Student: The target is CtsR, a transcriptional regulator from Staphylococcus aureus. Its site is mostly helical, with a few loop residues.

The target sequence is: MHNMSDIIEQYIKRLFEESNEDVVEIQRANIAQRFDCVPSQLNYVIKTRFTNEHGYEIESKRGGGGYIRITKIENKDATGYINHLLQLIGPSISQQQAYYIIDGLLDKMLINEREAKMIQAVIDRETLSMDMVSRDIIRANILKRLLPVINYY

The starting minibinder, 63 residues long, is: VTIEDLRELHREFAEKFANGEKISEAEIKALFAFMSEFEDADGEYAEEIDAIYEFLADYEDSQ

Modelled complex:
């Protein structure tokens, strides 16, 4: 998948790699100029690809036109990261939020692609074919059981 | 650009998605441009903008 949102996401991730820092500041105007994109597309990328579930914290220094400060949540080991995710999962979780958690696990290399696809198949809304409220509760329970197991290996 | 224009575009995209039709990159860029007109309206349309973001995420996941 090579849409503009993916390109912007990869550019931001590259900034972390090049700096070797856990913090990146992005000037909104520079992104708009570099990618010929409108402000709402950058907002979309930030809100969907750089969430707490993905392991990031977002701080805006000046709303509407200033900088976006993205901080990578670094944990010294897998246990710390898994405990962070367990705290994010409430009594229910949407499929979208669950996919964000899976993306974060994959990015940290705590699971491989096969494991990610297996988990996605189990928690998918077509697998859990029931009303949305019950489905989201069961999805949360499944993830709460799976996450501690990942730390075994 | 009016809010009804954004609502109509969102509905057209949702119909394309439901029918298995592709939405071009140019069309998606136009949707973002419409959304930019309403993001700073004192939050009046924040829920609608968020709903469109959720639609776009679902669409991208299906591709």
């Amino acid at each position: 998948m090579h849409n503009m949102s993916d390109i912007i996401e990869q550019y931001i991730k590259r900034l972390f790699e090049e700096s070797n820092e856990d913090v990146v500041e992005i000037q909104r105007a520079n992104i708009a100029q570099r990618f010929d994109c409108v402000p709402s597309q950058l907002n979309y990328v930030i809100k969907t690809r750089f969430t707490n579930e993905h392991g990031y914290e977002i701080e805006s220094k000046r709303g509407g036109g200033g900088y976006i400060r993205i901080t990578k949540i670094e944990n010294k080991d897998a246990t710390g990261y898994i405990n962070h995710l367990l705290q994010l999962i409430g009594p229910s979780i949407s499929q979208q939020q669950a996919y964000y958690i899976i993306d974060g696990l994959l990015d940290k290399m705590l699971i491989n692609e096969r494991e990610a696809k297996m988990i996605q198949a189990v928690i998918d809304r077509e697998t859990l074919s029931m009303d949305m409220v019950s489905r989201d509760i069961i999805r949360a329970n499944i993830l709460k059981r799976l996450l501690p197991v990942i730390n075994y290996y | 650009v009016t809010i009804e224009d954004l609502r109509e575009l969102h509905r057209e995209f949702a119909e394309k998605f439901a029918n298995g039709e592709k939405i071009s990159e140019a069309e998606i860029k136009a949707l973002f441009a419409f959304m930019s007109e309403f993001e700073d309206a004192d939050g009046e349309y924040a829920e609608e903008i968020d709903a469109i973001y959720e639609f776009l995420a679902d669409y991208e996941d299906s591709q």

How are its variants judged?

Tutor: Both the structures and the outcomes, assessed at the interface, are computed rather than measured. Substitutions are always in the binder, and the residues they touch belong to the target.

Student: In helix 3, Tyr53 hydrogen-bonds to Ser40's backbone and lies against Tyr44 and Lys47, while Leu56 and Ala57's backbone also meet Tyr44. Does phenylalanine in place of Tyr53, with isoleucine in place of both Leu56 and Ala57, reduce predicted affinity?

Tutor: Yes, it seems to decrease, so the starting design stays. No reliable pose emerges to show which substitution is responsible.

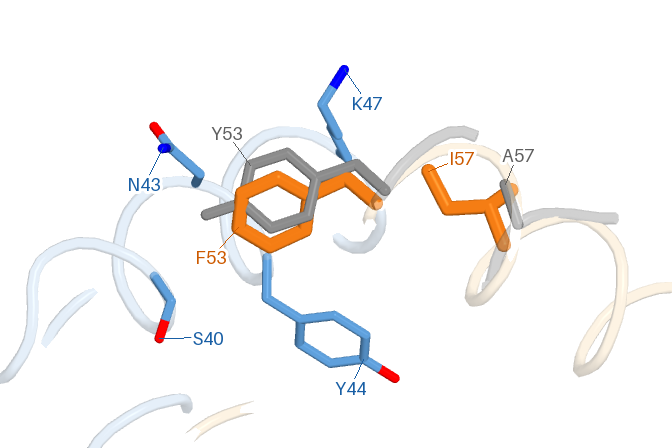
Phenylalanine in place of Tyr53 and isoleucine in place of Ala57, with old side chains gray, new ones orange and target residues, including Tyr44 and Lys47, blue. Each close-up shows one of several predicted models, with close polar atoms joined by dashes; a bond that most other predictions lack is treated as absent in the text.

Student: Glu60 hydrogen-bonds to Asn3 and Tyr44 and forms a salt bridge with Arg49. Is leucine in its place, with phenylalanine in place of Tyr53 and alanine in place of Leu56, neutral for binding?

Tutor: No, it's predicted to be detrimental. The pose is uncertain, but leucine cannot make glutamate's polar contacts, which may contribute.

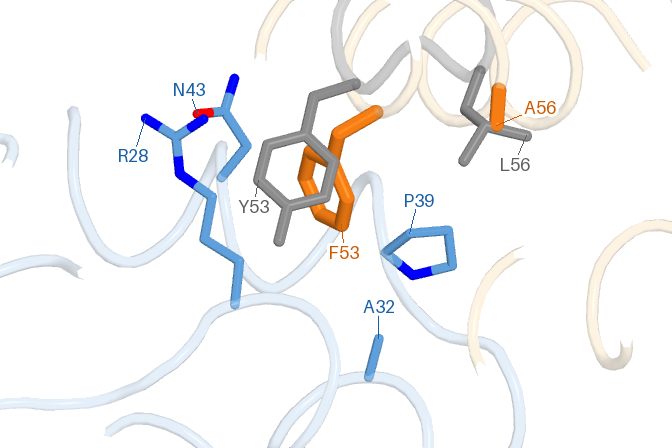
Phenylalanine in place of Tyr53 and alanine in place of Leu56, with the old binder overlaid on the new pose near target Pro39 and Asn43.

Student: Asp50 forms a salt bridge with Lys47. Is methionine in place of Asp50, with serine in place of Ala57, a predicted improvement?

Tutor: No, a step backward. Without a dependable pose, the contacts offer no explanation.

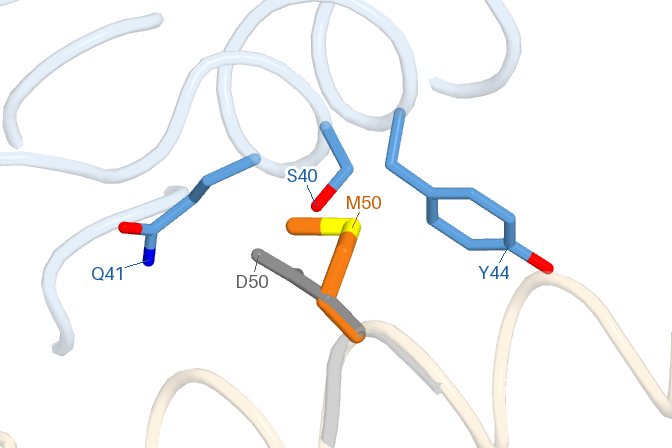
Methionine in place of Asp50, overlaid near target Ser40, Gln41 and Tyr44.

Student: In helix 2, Phe32 rests against Ser40, Gln41 and Tyr44, while Met35 grazes Ser40. Do threonine in place of Phe32 and serine in place of Met35 reduce affinity?

Tutor: Yes, predicted affinity drops. The binder's placement is unclear, though losing a broad aromatic surface plausibly costs packing.

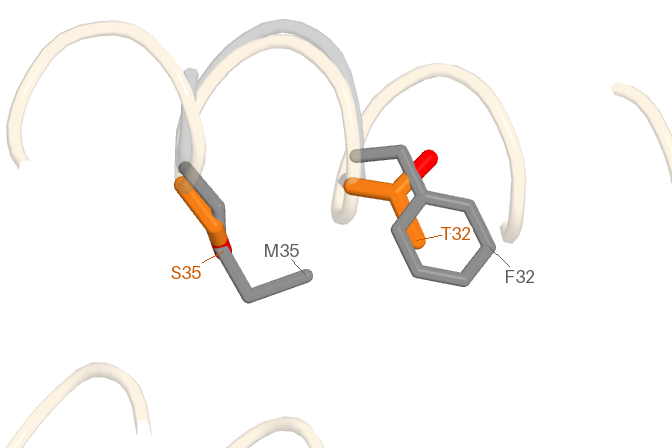
Threonine in place of Phe32 and serine in place of Met35, with the old binder overlaid.

Student: Glu54 just reaches Gln96, and Asp58 just reaches Arg125. Is it neutral to put tyrosine in place of Glu54, glutamate in place of Asp58 and serine in place of Phe32?

Tutor: No, it's computed to be detrimental, with no trustworthy pose. Losing Phe32's ring is again a suspect, though that substitution isn't isolated.

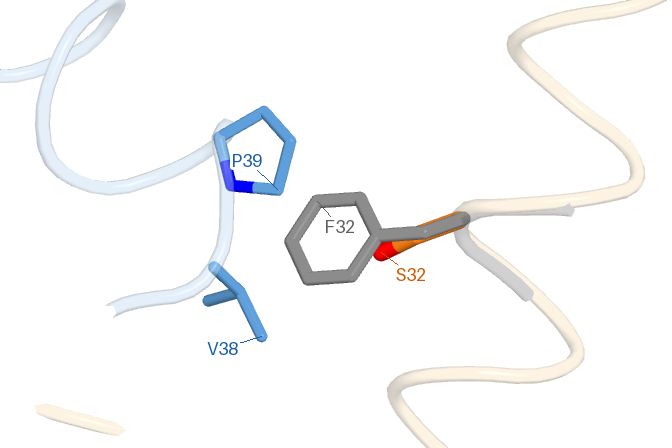
Serine in place of Phe32, overlaid near target Val38 and Pro39.

Student: Glu37, in helix 2, has no lasting target contact. Is glutamine in its place, with serine in place of Ala57, expected to beat the best design so far?

Tutor: No, they're roughly equal, and the starting design stays. The pose is too uncertain to interpret.

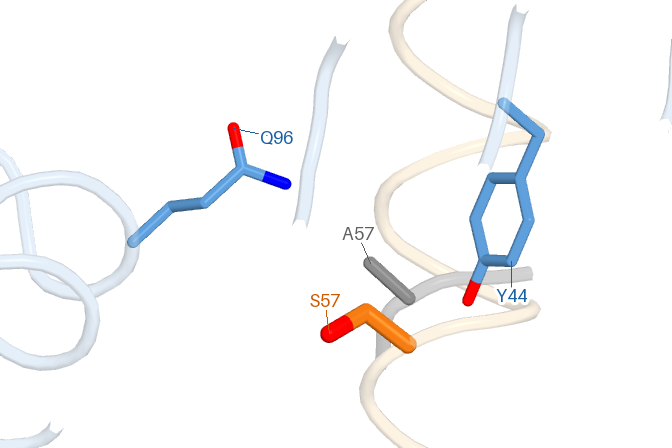
Serine in place of Ala57, near target Tyr44 and Gln96.

Student: Do histidine in place of Glu54, beside Gln96, and isoleucine in place of Leu56, against Tyr44, reduce affinity?

Tutor: No, predicted affinity seems steady, and neither is kept. His54 settles against Gln96, Ile56 still meets Tyr44, and binder Glu25 gains a hydrogen bond to Met4's backbone. Isoleucine probably supplies much the same nonpolar surface as leucine.

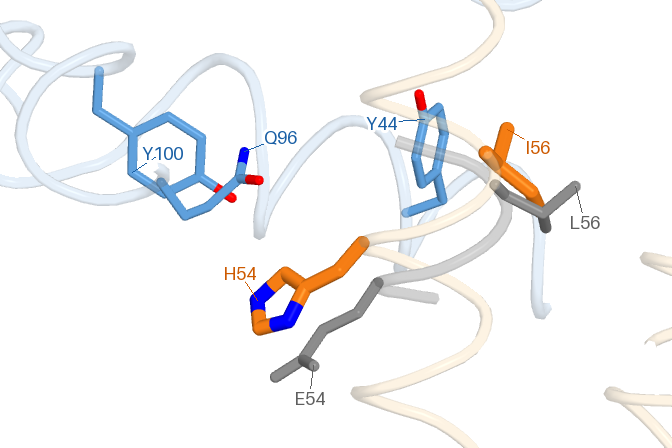
Histidine in place of Glu54 and isoleucine in place of Leu56, near target Tyr44, Gln96 and Tyr100.

Student: Tyr53 and Leu56 both lean on Tyr44. Is serine in place of Tyr53, with lysine in place of Leu56, neutral?

Tutor: No, it's modelled as detrimental, and the pose is unresolved. A small polar side chain and a charged one may cover that ring poorly.

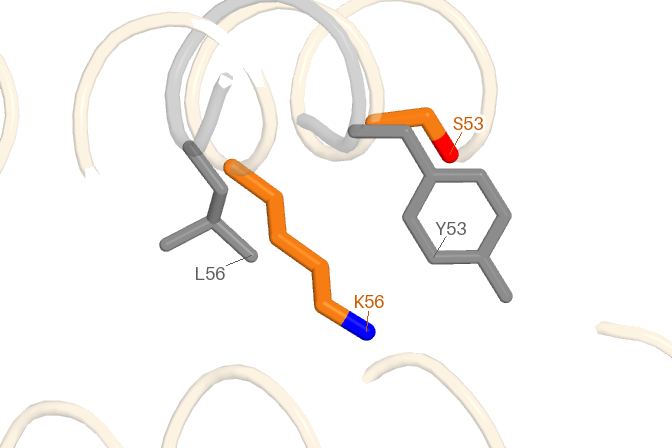
Serine in place of Tyr53 and lysine in place of Leu56, with the old binder overlaid.

Student: In helix 2, Glu25 brushes Met4, Lys29 pairs with Asp36, and Phe32 lies against Tyr44. Is a variant with phenylalanine in place of Glu25, arginine in place of Lys29 and tryptophan in place of Phe32 a predicted improvement?

Tutor: No, a step backward. No firm pose emerges, so crowding by tryptophan's larger ring is only a guess.

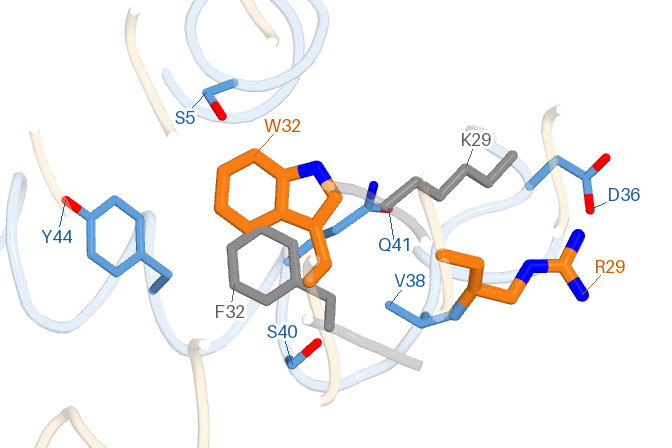
Tryptophan in place of Phe32 and arginine in place of Lys29, near target Asp36, Gln41 and Tyr44.

Student: Phe17 in helix 1 and Ala46 in helix 3 lack stable target contacts, while Asp61 skims Tyr99. Do isoleucine in place of Phe17, glutamate in place of Ala46 and arginine in place of Asp61 reduce affinity?

Tutor: No, predicted affinity increases greatly, and all three carry forward. Arg61 lies against Tyr99 and forms a salt bridge with Asp103. Glu46 grazes Lys47, Ile17 makes no lasting contact, and binder Lys29 loses its salt bridge with Asp36. A long, positive side chain plausibly suits that aromatic and acidic patch better than aspartate, but the gain belongs to the trio.

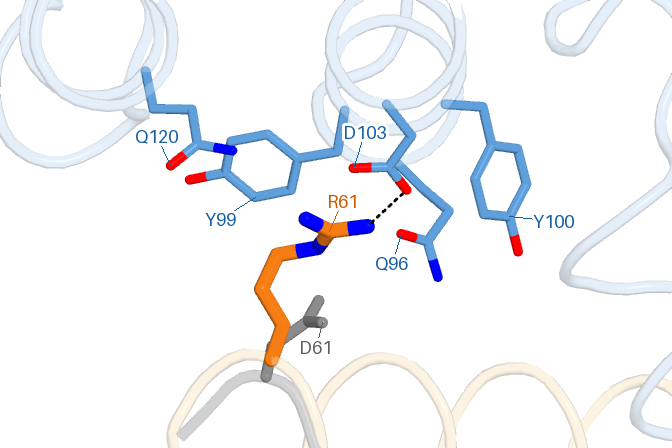
Arginine in place of Asp61, near target Tyr99 and Asp103.

Student: In this design, helix 2's Ala33 brushes Val38 and Ser40, Asp50 pairs with Lys47, and Asp58 grazes Gln96. Are glutamate in place of both Ala33 and Asp58 and methionine in place of Asp50 neutral together?

Tutor: No, they're predicted to be beneficial, and all are kept. Glu33 rests on Val38, Met50 trades the salt bridge for packing against Lys47, and Glu58 forms a salt bridge with Arg125. The longer side chains may reach their partners more easily.

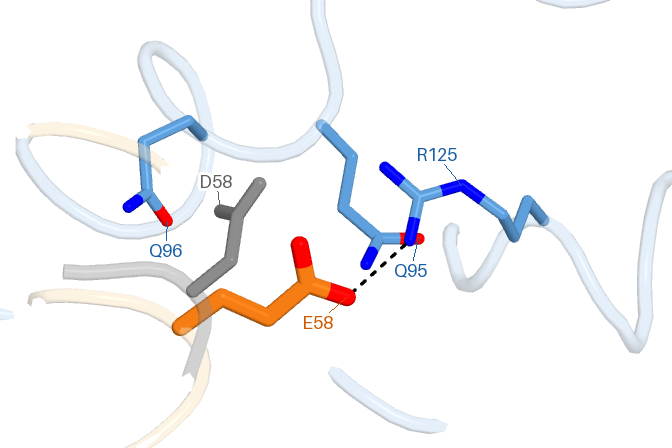
Glutamate in place of Asp58, near target Gln96 and Arg125.

Student: Glu39, in a loop, touches Ser40 and hydrogen-bonds to Asn43, while Leu56 meets Tyr44 through packing and a backbone hydrogen bond. Are histidine in place of Glu39 and tryptophan in place of Leu56 expected to improve on the best design so far?

Tutor: No, a step backward, so both are dropped. His39 touches Pro39 instead, and Trp56 still meets Tyr44. Both hydrogen bonds disappear, which may explain the loss.

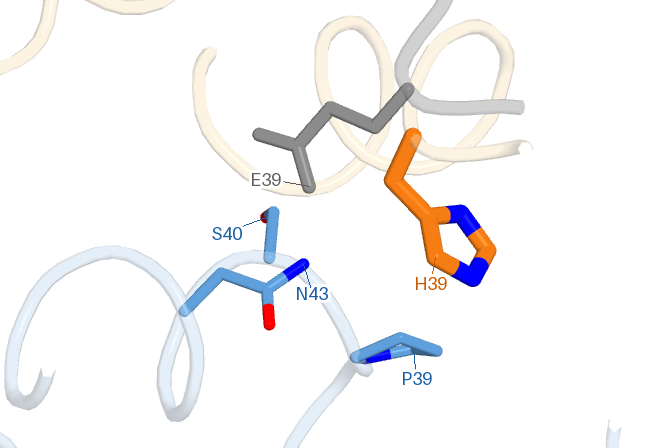
Histidine in place of Glu39, near target Pro39, Ser40 and Asn43.

Student: Tyr53 now lies against Asn43, Tyr44 and Lys47 and hydrogen-bonds to Ser40's backbone. Ala57 touches Thr48, and its backbone bonds to Tyr44. Do phenylalanine in place of Tyr53 and serine in place of Ala57 reduce affinity?

Tutor: No, predicted affinity increases slightly, and both are kept. Phe53 loses the hydrogen bond but retains the packing, while Ser57 adds packing against Tyr44 and a hydrogen bond to Gln96. The ring at 53 probably matters more than its hydroxyl. Both substitutions appear in earlier losing variants, so context seems to count.

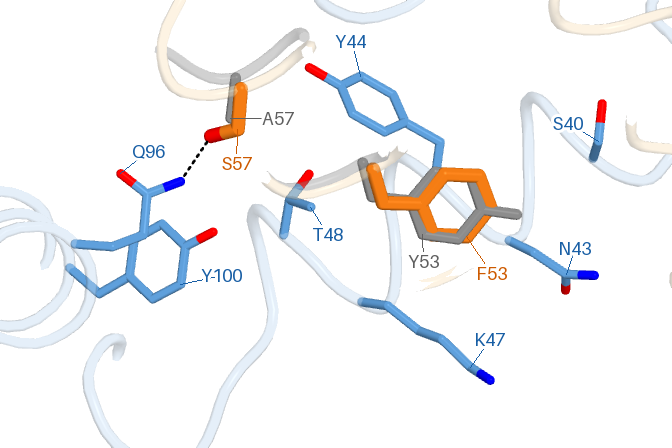
Phenylalanine in place of Tyr53 and serine in place of Ala57, near target Tyr44, Lys47 and Gln96.

Student: Ser36, in helix 2, hydrogen-bonds to Ser40's side chain and backbone, loop residue Asp42 skims Arg62, and Glu60 still holds Asn3, Tyr44 and Arg49. Are leucine in place of Ser36, alanine in place of Asp42 and valine in place of Glu60 neutral?

Tutor: No, they're predicted to be severely detrimental. The pose is unreliable, but these nonpolar side chains cannot reproduce the polar contacts of Ser36 and Glu60, a likely cause.

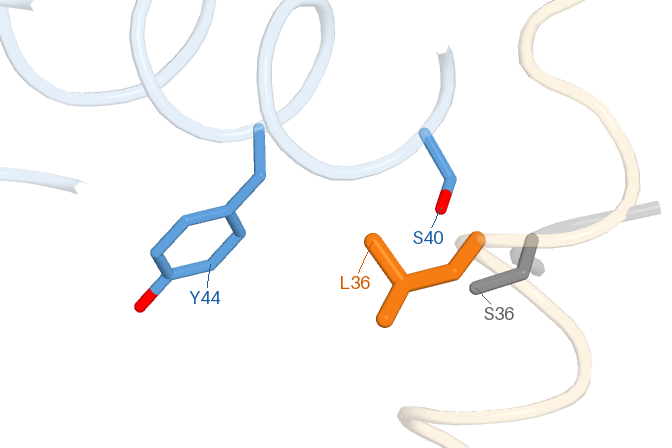
Leucine in place of Ser36, overlaid near target Ser40 and Tyr44.

Student: Which design is best overall?

Tutor: The one carrying Ile17, Glu33, Glu46, Met50, Phe53, Ser57, Glu58 and Arg61. It has a confidently modelled interface and is predicted to bind far better than the start.

Its sequence is: VTIEDLRELHREFAEKIANGEKISEAEIKALFEFMSEFEDADGEYEEEIMAIFEFLSEYERSQ

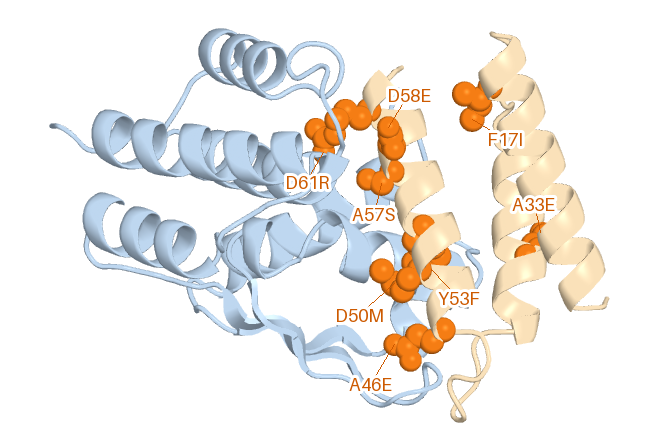
The whole final complex, with the target pale blue, the binder pale orange and side chains that differ from the start as orange spheres.

Student: What does this target want from a binder?

Tutor: The predictions favor aromatic and nonpolar packing around target Tyr44, from Phe32, Phe53 and Leu56, with Met50 against Lys47. Around that core they favor polar partners: Ser36 for Ser40, Glu39 for Asn43, Ser57 for Gln96, and Glu60 for Asn3, Tyr44 and Arg49. Long charged side chains extend the interface, with Glu46 pairing with Arg62, Glu58 with Arg125, and Arg61 with Asp103 beside Tyr99.

They disfavor variants with small polar residues at binder positions 32 or 53, tryptophan at 32 or 56, or nonpolar residues at 36 or 60. Because the substitutions come in groups, each single-position preference remains an inference.